# Sequence changes in a minibinder against a bacterial DUF6883 domain-containing protein

The target is a bacterial DUF6883 domain-containing protein.

Target sequence: MRLPNGENAIVDIRKLTEYCLNFDDLRGRHKARVFASALGITVANAAEFREQLLHVAATTESAVVGESDAFGQRYVIDFSWTTAEGTAPIRSTWIVLTDEENPRLTSCYVLKRRQDA

Starting binder: NKNLKIEEFAKRFKSFKENFLSNREGVGELFKKLLEDVRKNPELFEEFEKLMKEFLESISEDEEEDEEFYELVDQYDEMLDYLNQQ

Modelled complex:
């Protein structure tokens, strides 16, 4: 499906620089390490990656409806991205908060290679 | 009573942590309930942050790149985002 209001999606750069790509953050450092090694994505090129995430949110037809709760309705968009370092699948997660209409990026990380079920 | 709520919260967090480090049955549901409690009861936030830091420091960096852990820390980050918007 398309991401609802995906053309108006919000990616706060601090979600990338302070969490998903932050080598010093206890929550996000594992994600950051994989982004750097698999794709060469770091804080240094976070603005470019933010634009890619916004593009994916606006154009995807493969969004999957996630859980809904008091925070809002969640969605998952998996996409492949190629950089000079390599090609890897990325999972991006989004929420439309209960009082809002536009999806916000909640997280992103490089998916592990296919592993057994 | 706020002190009793903090102590009861800490016991539930300890149970979550023990389950995560052992068999991981139902840990996602346990963690969601802990986050809901903190969201509804801001006085729990300082204790939660302390316990969460201790938990994250106990996790092996090289062997803890699984999607269950990623989903858990994502839920935590979502709560922080929500609180910072207030």
């Amino acid at each position: 499906m398309r991401l609802p209001n995906g053309e108006n999606a919000i990616v706060d750069i601090r979600k990338l620089t302070e969490y998903c790509l932050n080598f010093d953050d206890l929550r996000g450092r594992h994600k950051a390490r994989v982004f750097a090694s698999a794709l060469g994505i770091t804080v240094a090129n976070a603005a470019e990656f933010r634009e890619q995430l916004l593009h994916v949110a606006a154009t995807t037809e493969s969004a999957v409806v996630g859980e809904s709760d008091a925070f809002g309705q969640r969605y998952v968009i998996d996409f492949s991205w190629t950089t000079a370092e390599g090609t890897a699948p990325i999972r991006s997660t989004w929420i439309v908060l209960t009082d809002e209409e536009n999806p916000r990026l909640t997280s992103c990380y490089v998916l592990k290679r296919r592993q057994d079920a | 009573n706020k002190n009793l709520k903090i102590e009861e919260f800490a016991k539930r967090f300890k149970s979550f942590k023990e389950n995560f480090l052992s068999n991981r049955e139902g840990v996602g549901e346990l963690f969601k309930k802990l986050l809901e409690d903190v969201r509804k009861n801001p006085e729990l936030f300082e204790e939660f942050e302390k316990l969460m830091k201790e938990f994250l420091e106990s996790i092996s960096e090289d062997e803890e790149e699984d999607e269950e852990f990623y989903e858990l820390v994502d839920q935590y980050d979502e709560m922080l985002d929500y609180l910072n918007q207030q």

All structures and effects on binding described here are computed, not measured.

## Round 1: L56R

L56R sends computed binding sharply down. Binder Leu56, in helix 3, rests against Leu26 in a target loop, whereas the arginine variant cannot be placed reliably on the target. A long, charged side chain probably suits this hydrophobic contact poorly. The starting design remains the template, the best design so far and the basis for the next change.

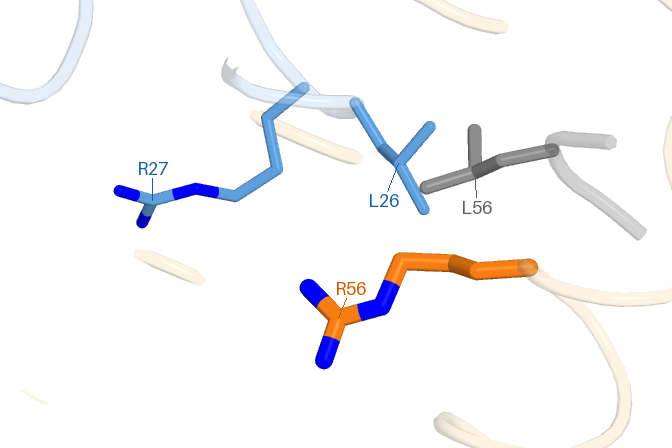
L56R beside target Leu26 and Arg27, with the old side chain in gray, the new one in orange and target residues in blue. Only one of the repeated predictions is pictured each time, with dashes for its possible hydrogen bonds; the text follows the consensus of the predictions, so the two can differ.

## Round 2: L35R

L35R is predicted to be beneficial. In binder helix 2, Leu35 has no lasting contact with the target, but arginine reaches target Phe71. Its long chain and flat, cationic tip suit an aromatic neighbor, which may outweigh the like charge of nearby target Arg74. Elsewhere, binder Val73, Asp74 and Glu78 gain packing against target Tyr19, Thr106 and Ile95, respectively, while binder Lys32 loses its salt bridge to target Glu67. L35R enters the template.

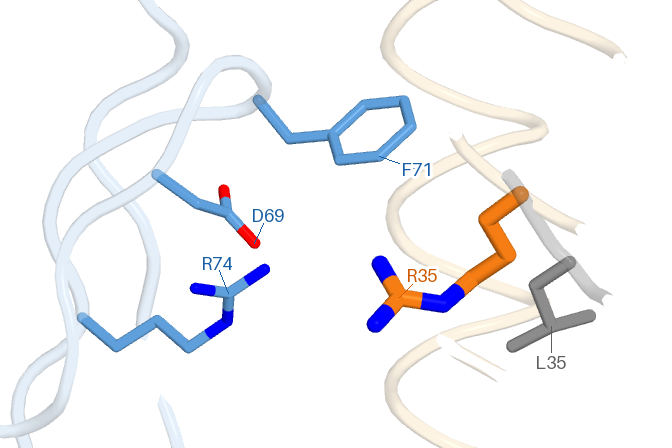
L35R with target Asp69, Phe71 and Arg74.

## Round 3: Q75R

With Q75R, computed binding goes up. Binder Gln75, in helix 5, has no consistent partner, whereas arginine lies against target Arg74. Both are positive, but guanidinium groups can stack, which may explain the gain. It comes despite binder Asp74 losing a hydrogen bond to target Tyr19 and a salt bridge to target Lys31. The change is kept.

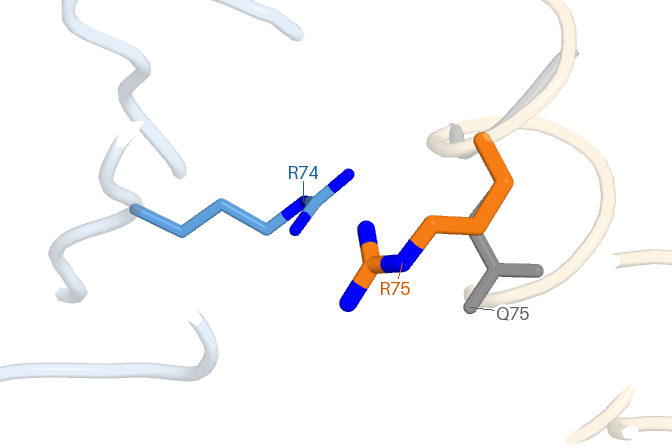
Q75R next to target Arg74.

## Round 4: R12K

R12K is predicted to be deleterious. Neither residue engages the target from this position in binder helix 1, so the effect is presumably indirect. Binder Asp74 trades contacts with target Thr93 and Thr106 for Tyr19 and Lys31, but no contact links that shift to the change. The template keeps Arg12.

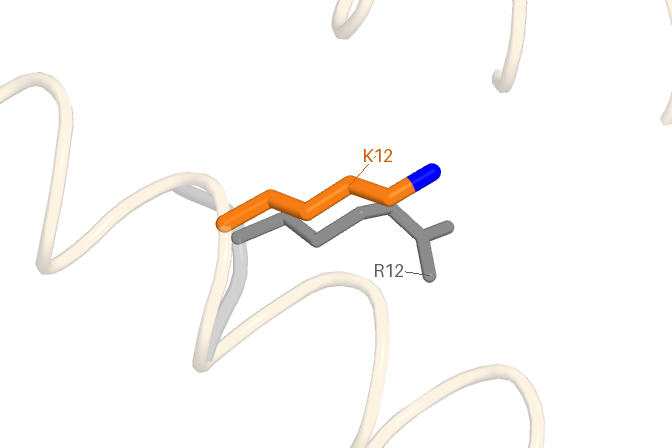
R12K, with no target residue near enough to show.

## Round 5: E57K

E57K leaves computed binding essentially unchanged. In binder helix 3, glutamate and lysine alike only graze target Leu26, which probably explains why reversing the charge matters so little. The change is not carried forward.

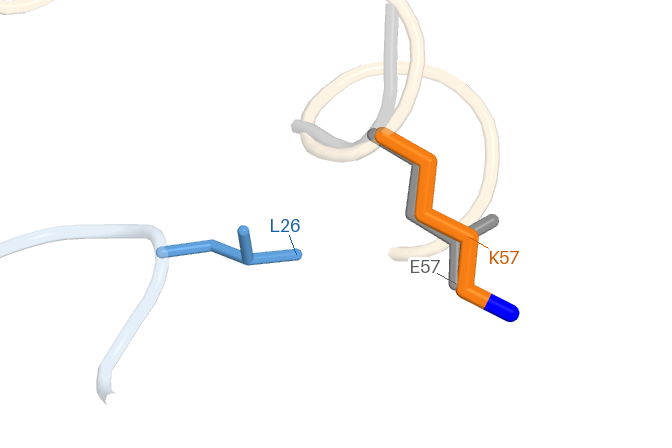
E57K near target Leu26.

## Round 6: E78Q

After E78Q, computed binding goes down steeply. Binder Glu78, in helix 5, sits against target strand residues Arg74, Ile95 and Thr106 and forms a salt bridge with that arginine. Glutamine still touches Thr106, but leaves Ile95 and offers Arg74 only a hydrogen bond. Since the two side chains are similar in size, the missing charge is the likely cause. Glu78 stays in the template.

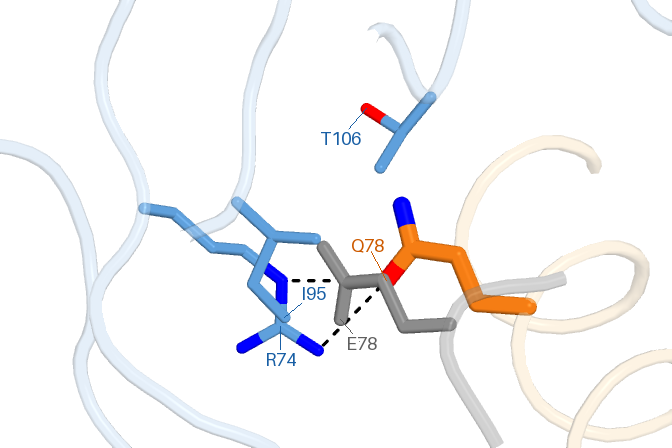
E78Q among target Arg74, Ile95 and Thr106.

## Round 7: R35S/E64M

The pair R35S/E64M is predicted to be strongly deleterious. Binder Ser35 still meets target Phe71, although serine has much less surface to offer than arginine. In binder helix 4, Met64 preserves the packing of Glu64 against target Arg29 but cannot form its salt bridge. Either change could be responsible, and neither is adopted.

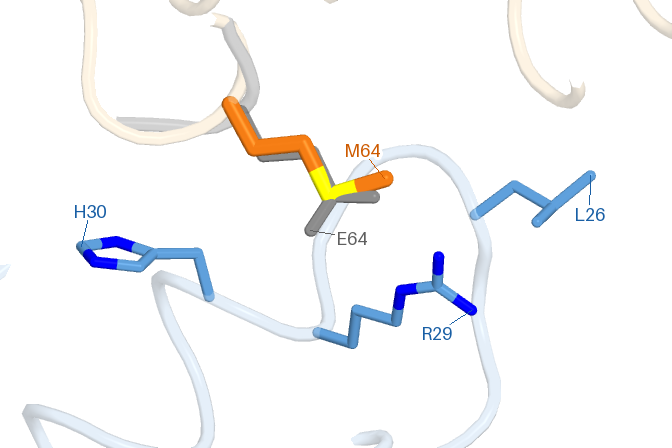
E64M with target Leu26, Arg29 and His30.

## Round 8: D77T

D77T brings computed binding far down. Binder Asp77, in helix 5, forms salt bridges with target Lys15 and Arg27. Threonine instead touches target Tyr19 and hydrogen-bonds to Arg27, losing Lys15 altogether. A neutral hydroxyl appears to be a poor substitute for a carboxylate between these basic residues, and the template retains Asp77.

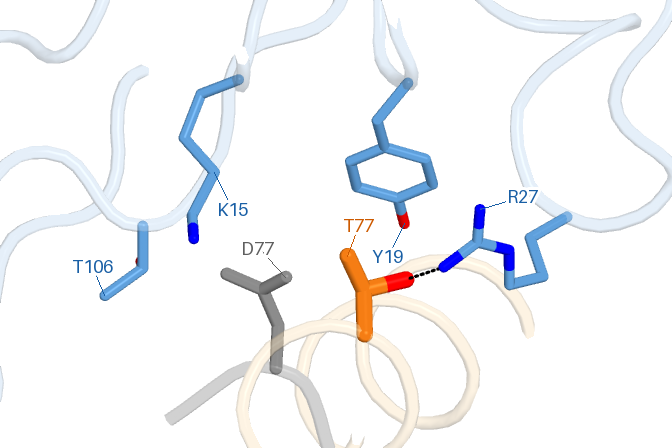
D77T with target Lys15, Tyr19, Arg27 and Thr106.

## Round 9: E57D

E57D is predicted to be neutral. The shorter acid, like binder Glu57, makes only glancing contact with target Leu26. Together with round 5, this suggests that the position contributes little to the interface. The template is unchanged.

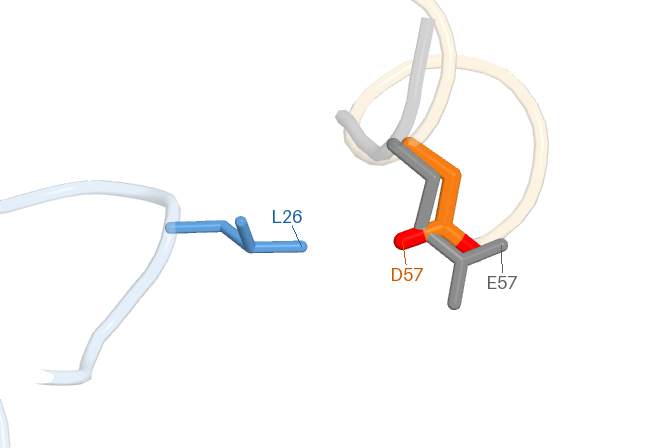
E57D near target Leu26.

## Round 10: E36D/R75M

With E36D/R75M, computed binding goes down by a wide margin. Binder Glu36, in helix 2, brushes target Ala70 and Phe71, and the shorter aspartate loses that touch. Binder Met75 gives up the contact that Arg75 makes with target Arg74. Binder Arg35 and Arg39 also lose their packing on target Phe71 and Ala70, respectively, suggesting a looser fit to that loop. The effects of the two changes cannot be separated, and both are dropped.

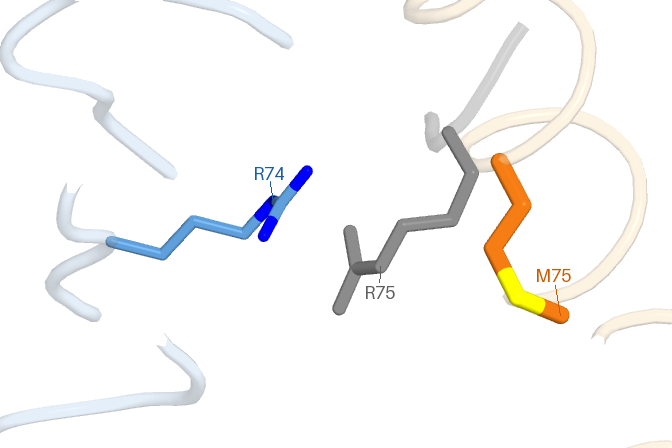
R75M beside target Arg74.

## Round 11: R75K

R75K is predicted to be deleterious. Binder Lys75 keeps both the positive charge and the contact with target Arg74, so these alone do not explain the preference for arginine. Lysine's lack of a flat guanidinium group fits the stacking proposed in round 3. Binder Val73 also loses contact with target Tyr19, as does binder Asp74 with target Thr93 and Thr106. Arg75 remains in the template.

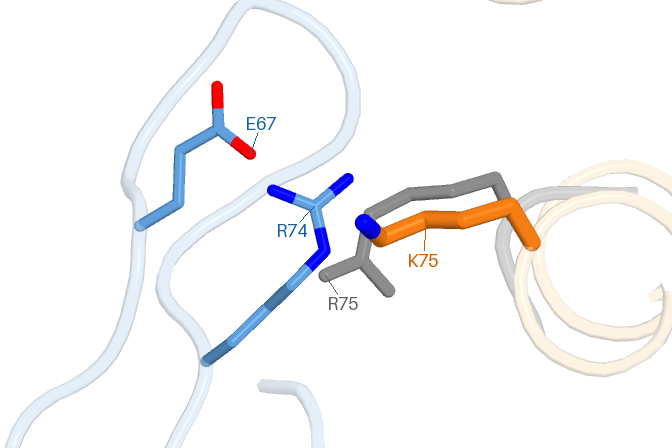
R75K with target Glu67 and Arg74.

## Round 12: V73Q

Under V73Q, computed binding holds about level. Binder Val73, in helix 5, lies against target Tyr19 and Arg27, while glutamine keeps only the latter contact. A new salt bridge between binder Arg35 and target Asp69 may offset the loss. The template keeps valine.

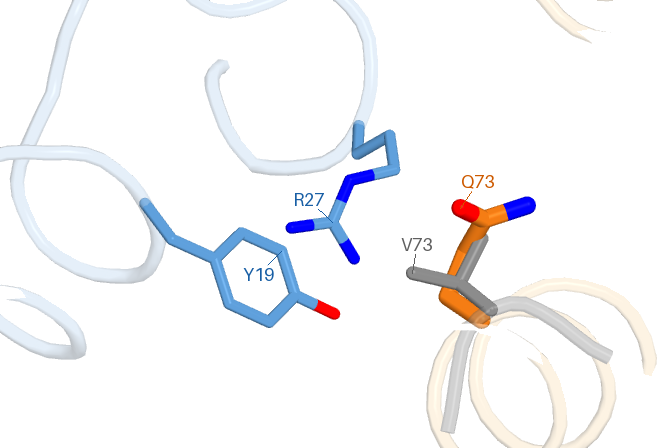
V73Q beside target Tyr19 and Arg27.

## Round 13: L56I/D62K

L56I/D62K sends computed binding up. Binder Ile56 rests on target Leu26 and Arg27 as leucine does, preserving the hydrophobic character removed in round 1. Position 62, in binder helix 4, has no stable target partner as either aspartate or lysine.

Elsewhere, binder Arg35 gains a salt bridge to target Asp69, and binder Glu67 settles against target Tyr109. Salt bridges from binder Glu61 to target Arg33 and from binder Asp77 to target Arg27 are lost. These mixed shifts do not clearly explain the gain, and neither change can be credited alone. Both join the template.

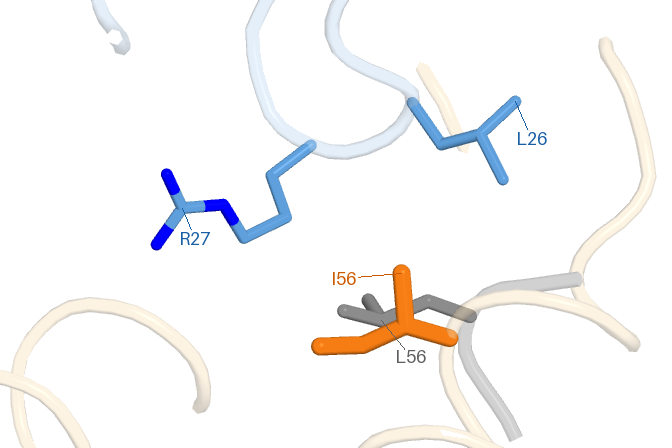
L56I with target Leu26 and Arg27.

## Round 14: L83F

L83F is predicted to be highly deleterious. Neither side chain at this position in binder helix 5 makes sustained contact with the target, although binder Glu67 loses its hydrogen bond to target Tyr109. The bulkier ring might disturb the binder's own packing, but the contacts do not account for so large an effect. Leu83 is retained.

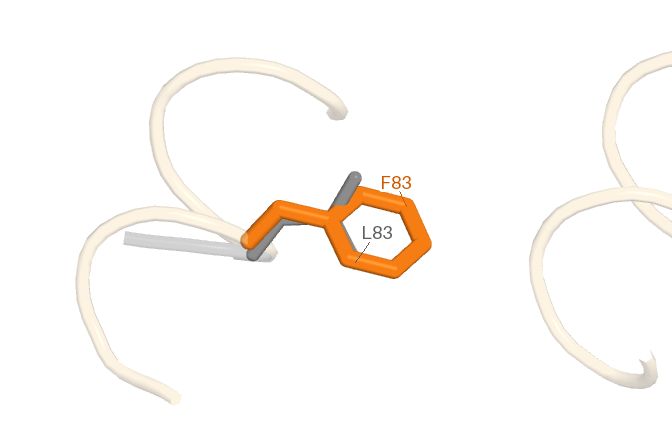
L83F, with no target residue within drawing range.

## Round 15: G26A/D66S

Following G26A/D66S, computed binding goes sharply down. Both positions lie in binder loops and have no steady hold on the target before or after. New bonds elsewhere, including one from binder Tyr70 to target His30, leave the drop unexplained. Glycine permits unusual backbone angles and aspartate often caps helices, so either change might alter loop geometry. Neither is kept.

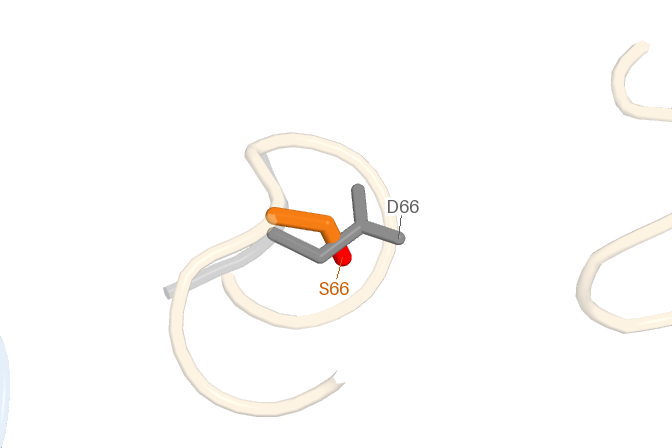
D66S, with no target residue close enough to appear.

## Round 16: S60D

S60D is predicted to be deleterious. This binder loop position has no persistent target contact as serine or aspartate. Binder Glu65 gains packing against target Lys112, which offers no evident reason for the decline. The template keeps Ser60.

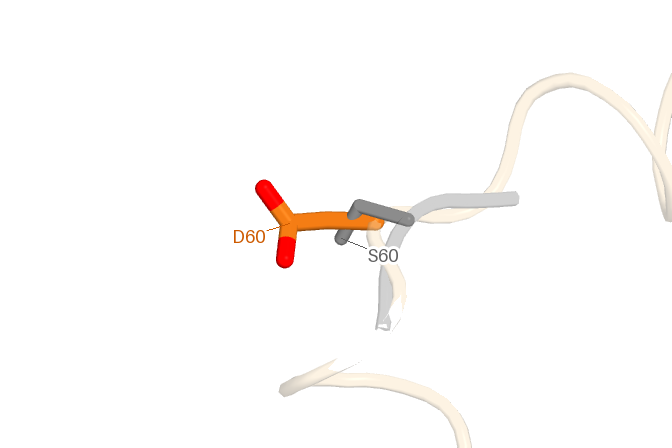
S60D, with no target residue near enough to draw.

## Final design and what the predictions favor

The best design is the template from round 13, carrying L35R/L56I/D62K/Q75R. Its computed binding is far above that of the starting design, and its interface is modelled with confidence.

Final binder: NKNLKIEEFAKRFKSFKENFLSNREGVGELFKKLREDVRKNPELFEEFEKLMKEFIESISEKEEEDEEFYELVDRYDEMLDYLNQQ

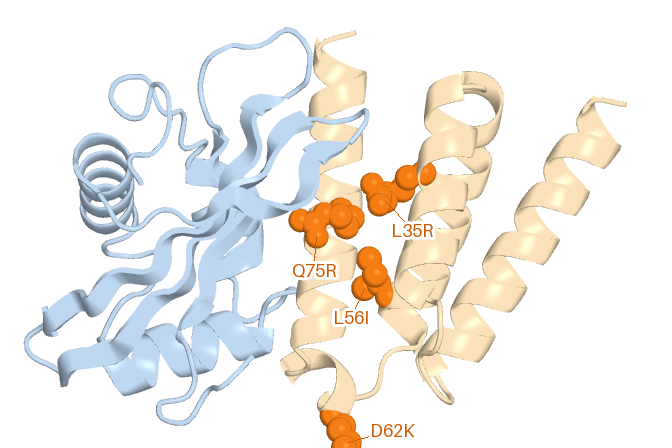
The final complex, with the target in pale blue, the binder in pale orange and side chains that differ from the start as orange spheres.

The predictions favor an acidic face on binder helix 5, set against the target's basic residues. Binder Asp77 pairs with target Lys15 and binder Glu78 with target Arg74, and the neutral replacement tried at each is very costly. Binder Tyr70, Asp74, Asp81 and Tyr82 add aromatic packing and polar bonds along the same helix, though none is tested by substitution.

Around this core, arginine is favored at binder position 35, against target Phe71 and Asp69, and at binder position 75, against target Arg74, where it outperforms glutamine and lysine. A nearby like charge is therefore not enough reason to reject an arginine. Binder position 56 appears to need a branched hydrophobic residue, leucine or isoleucine, against target Leu26. Binder position 57 tolerates lysine or aspartate, and position 73 tolerates glutamine.

The predictions disfavor neutralizing binder Asp77 or Glu78, placing arginine at position 56, and the pairs R35S/E64M and E36D/R75M. They also argue against treating residues outside the interface as free to vary, since R12K, S60D, L83F and G26A/D66S all lower computed binding from positions with no steady target contact.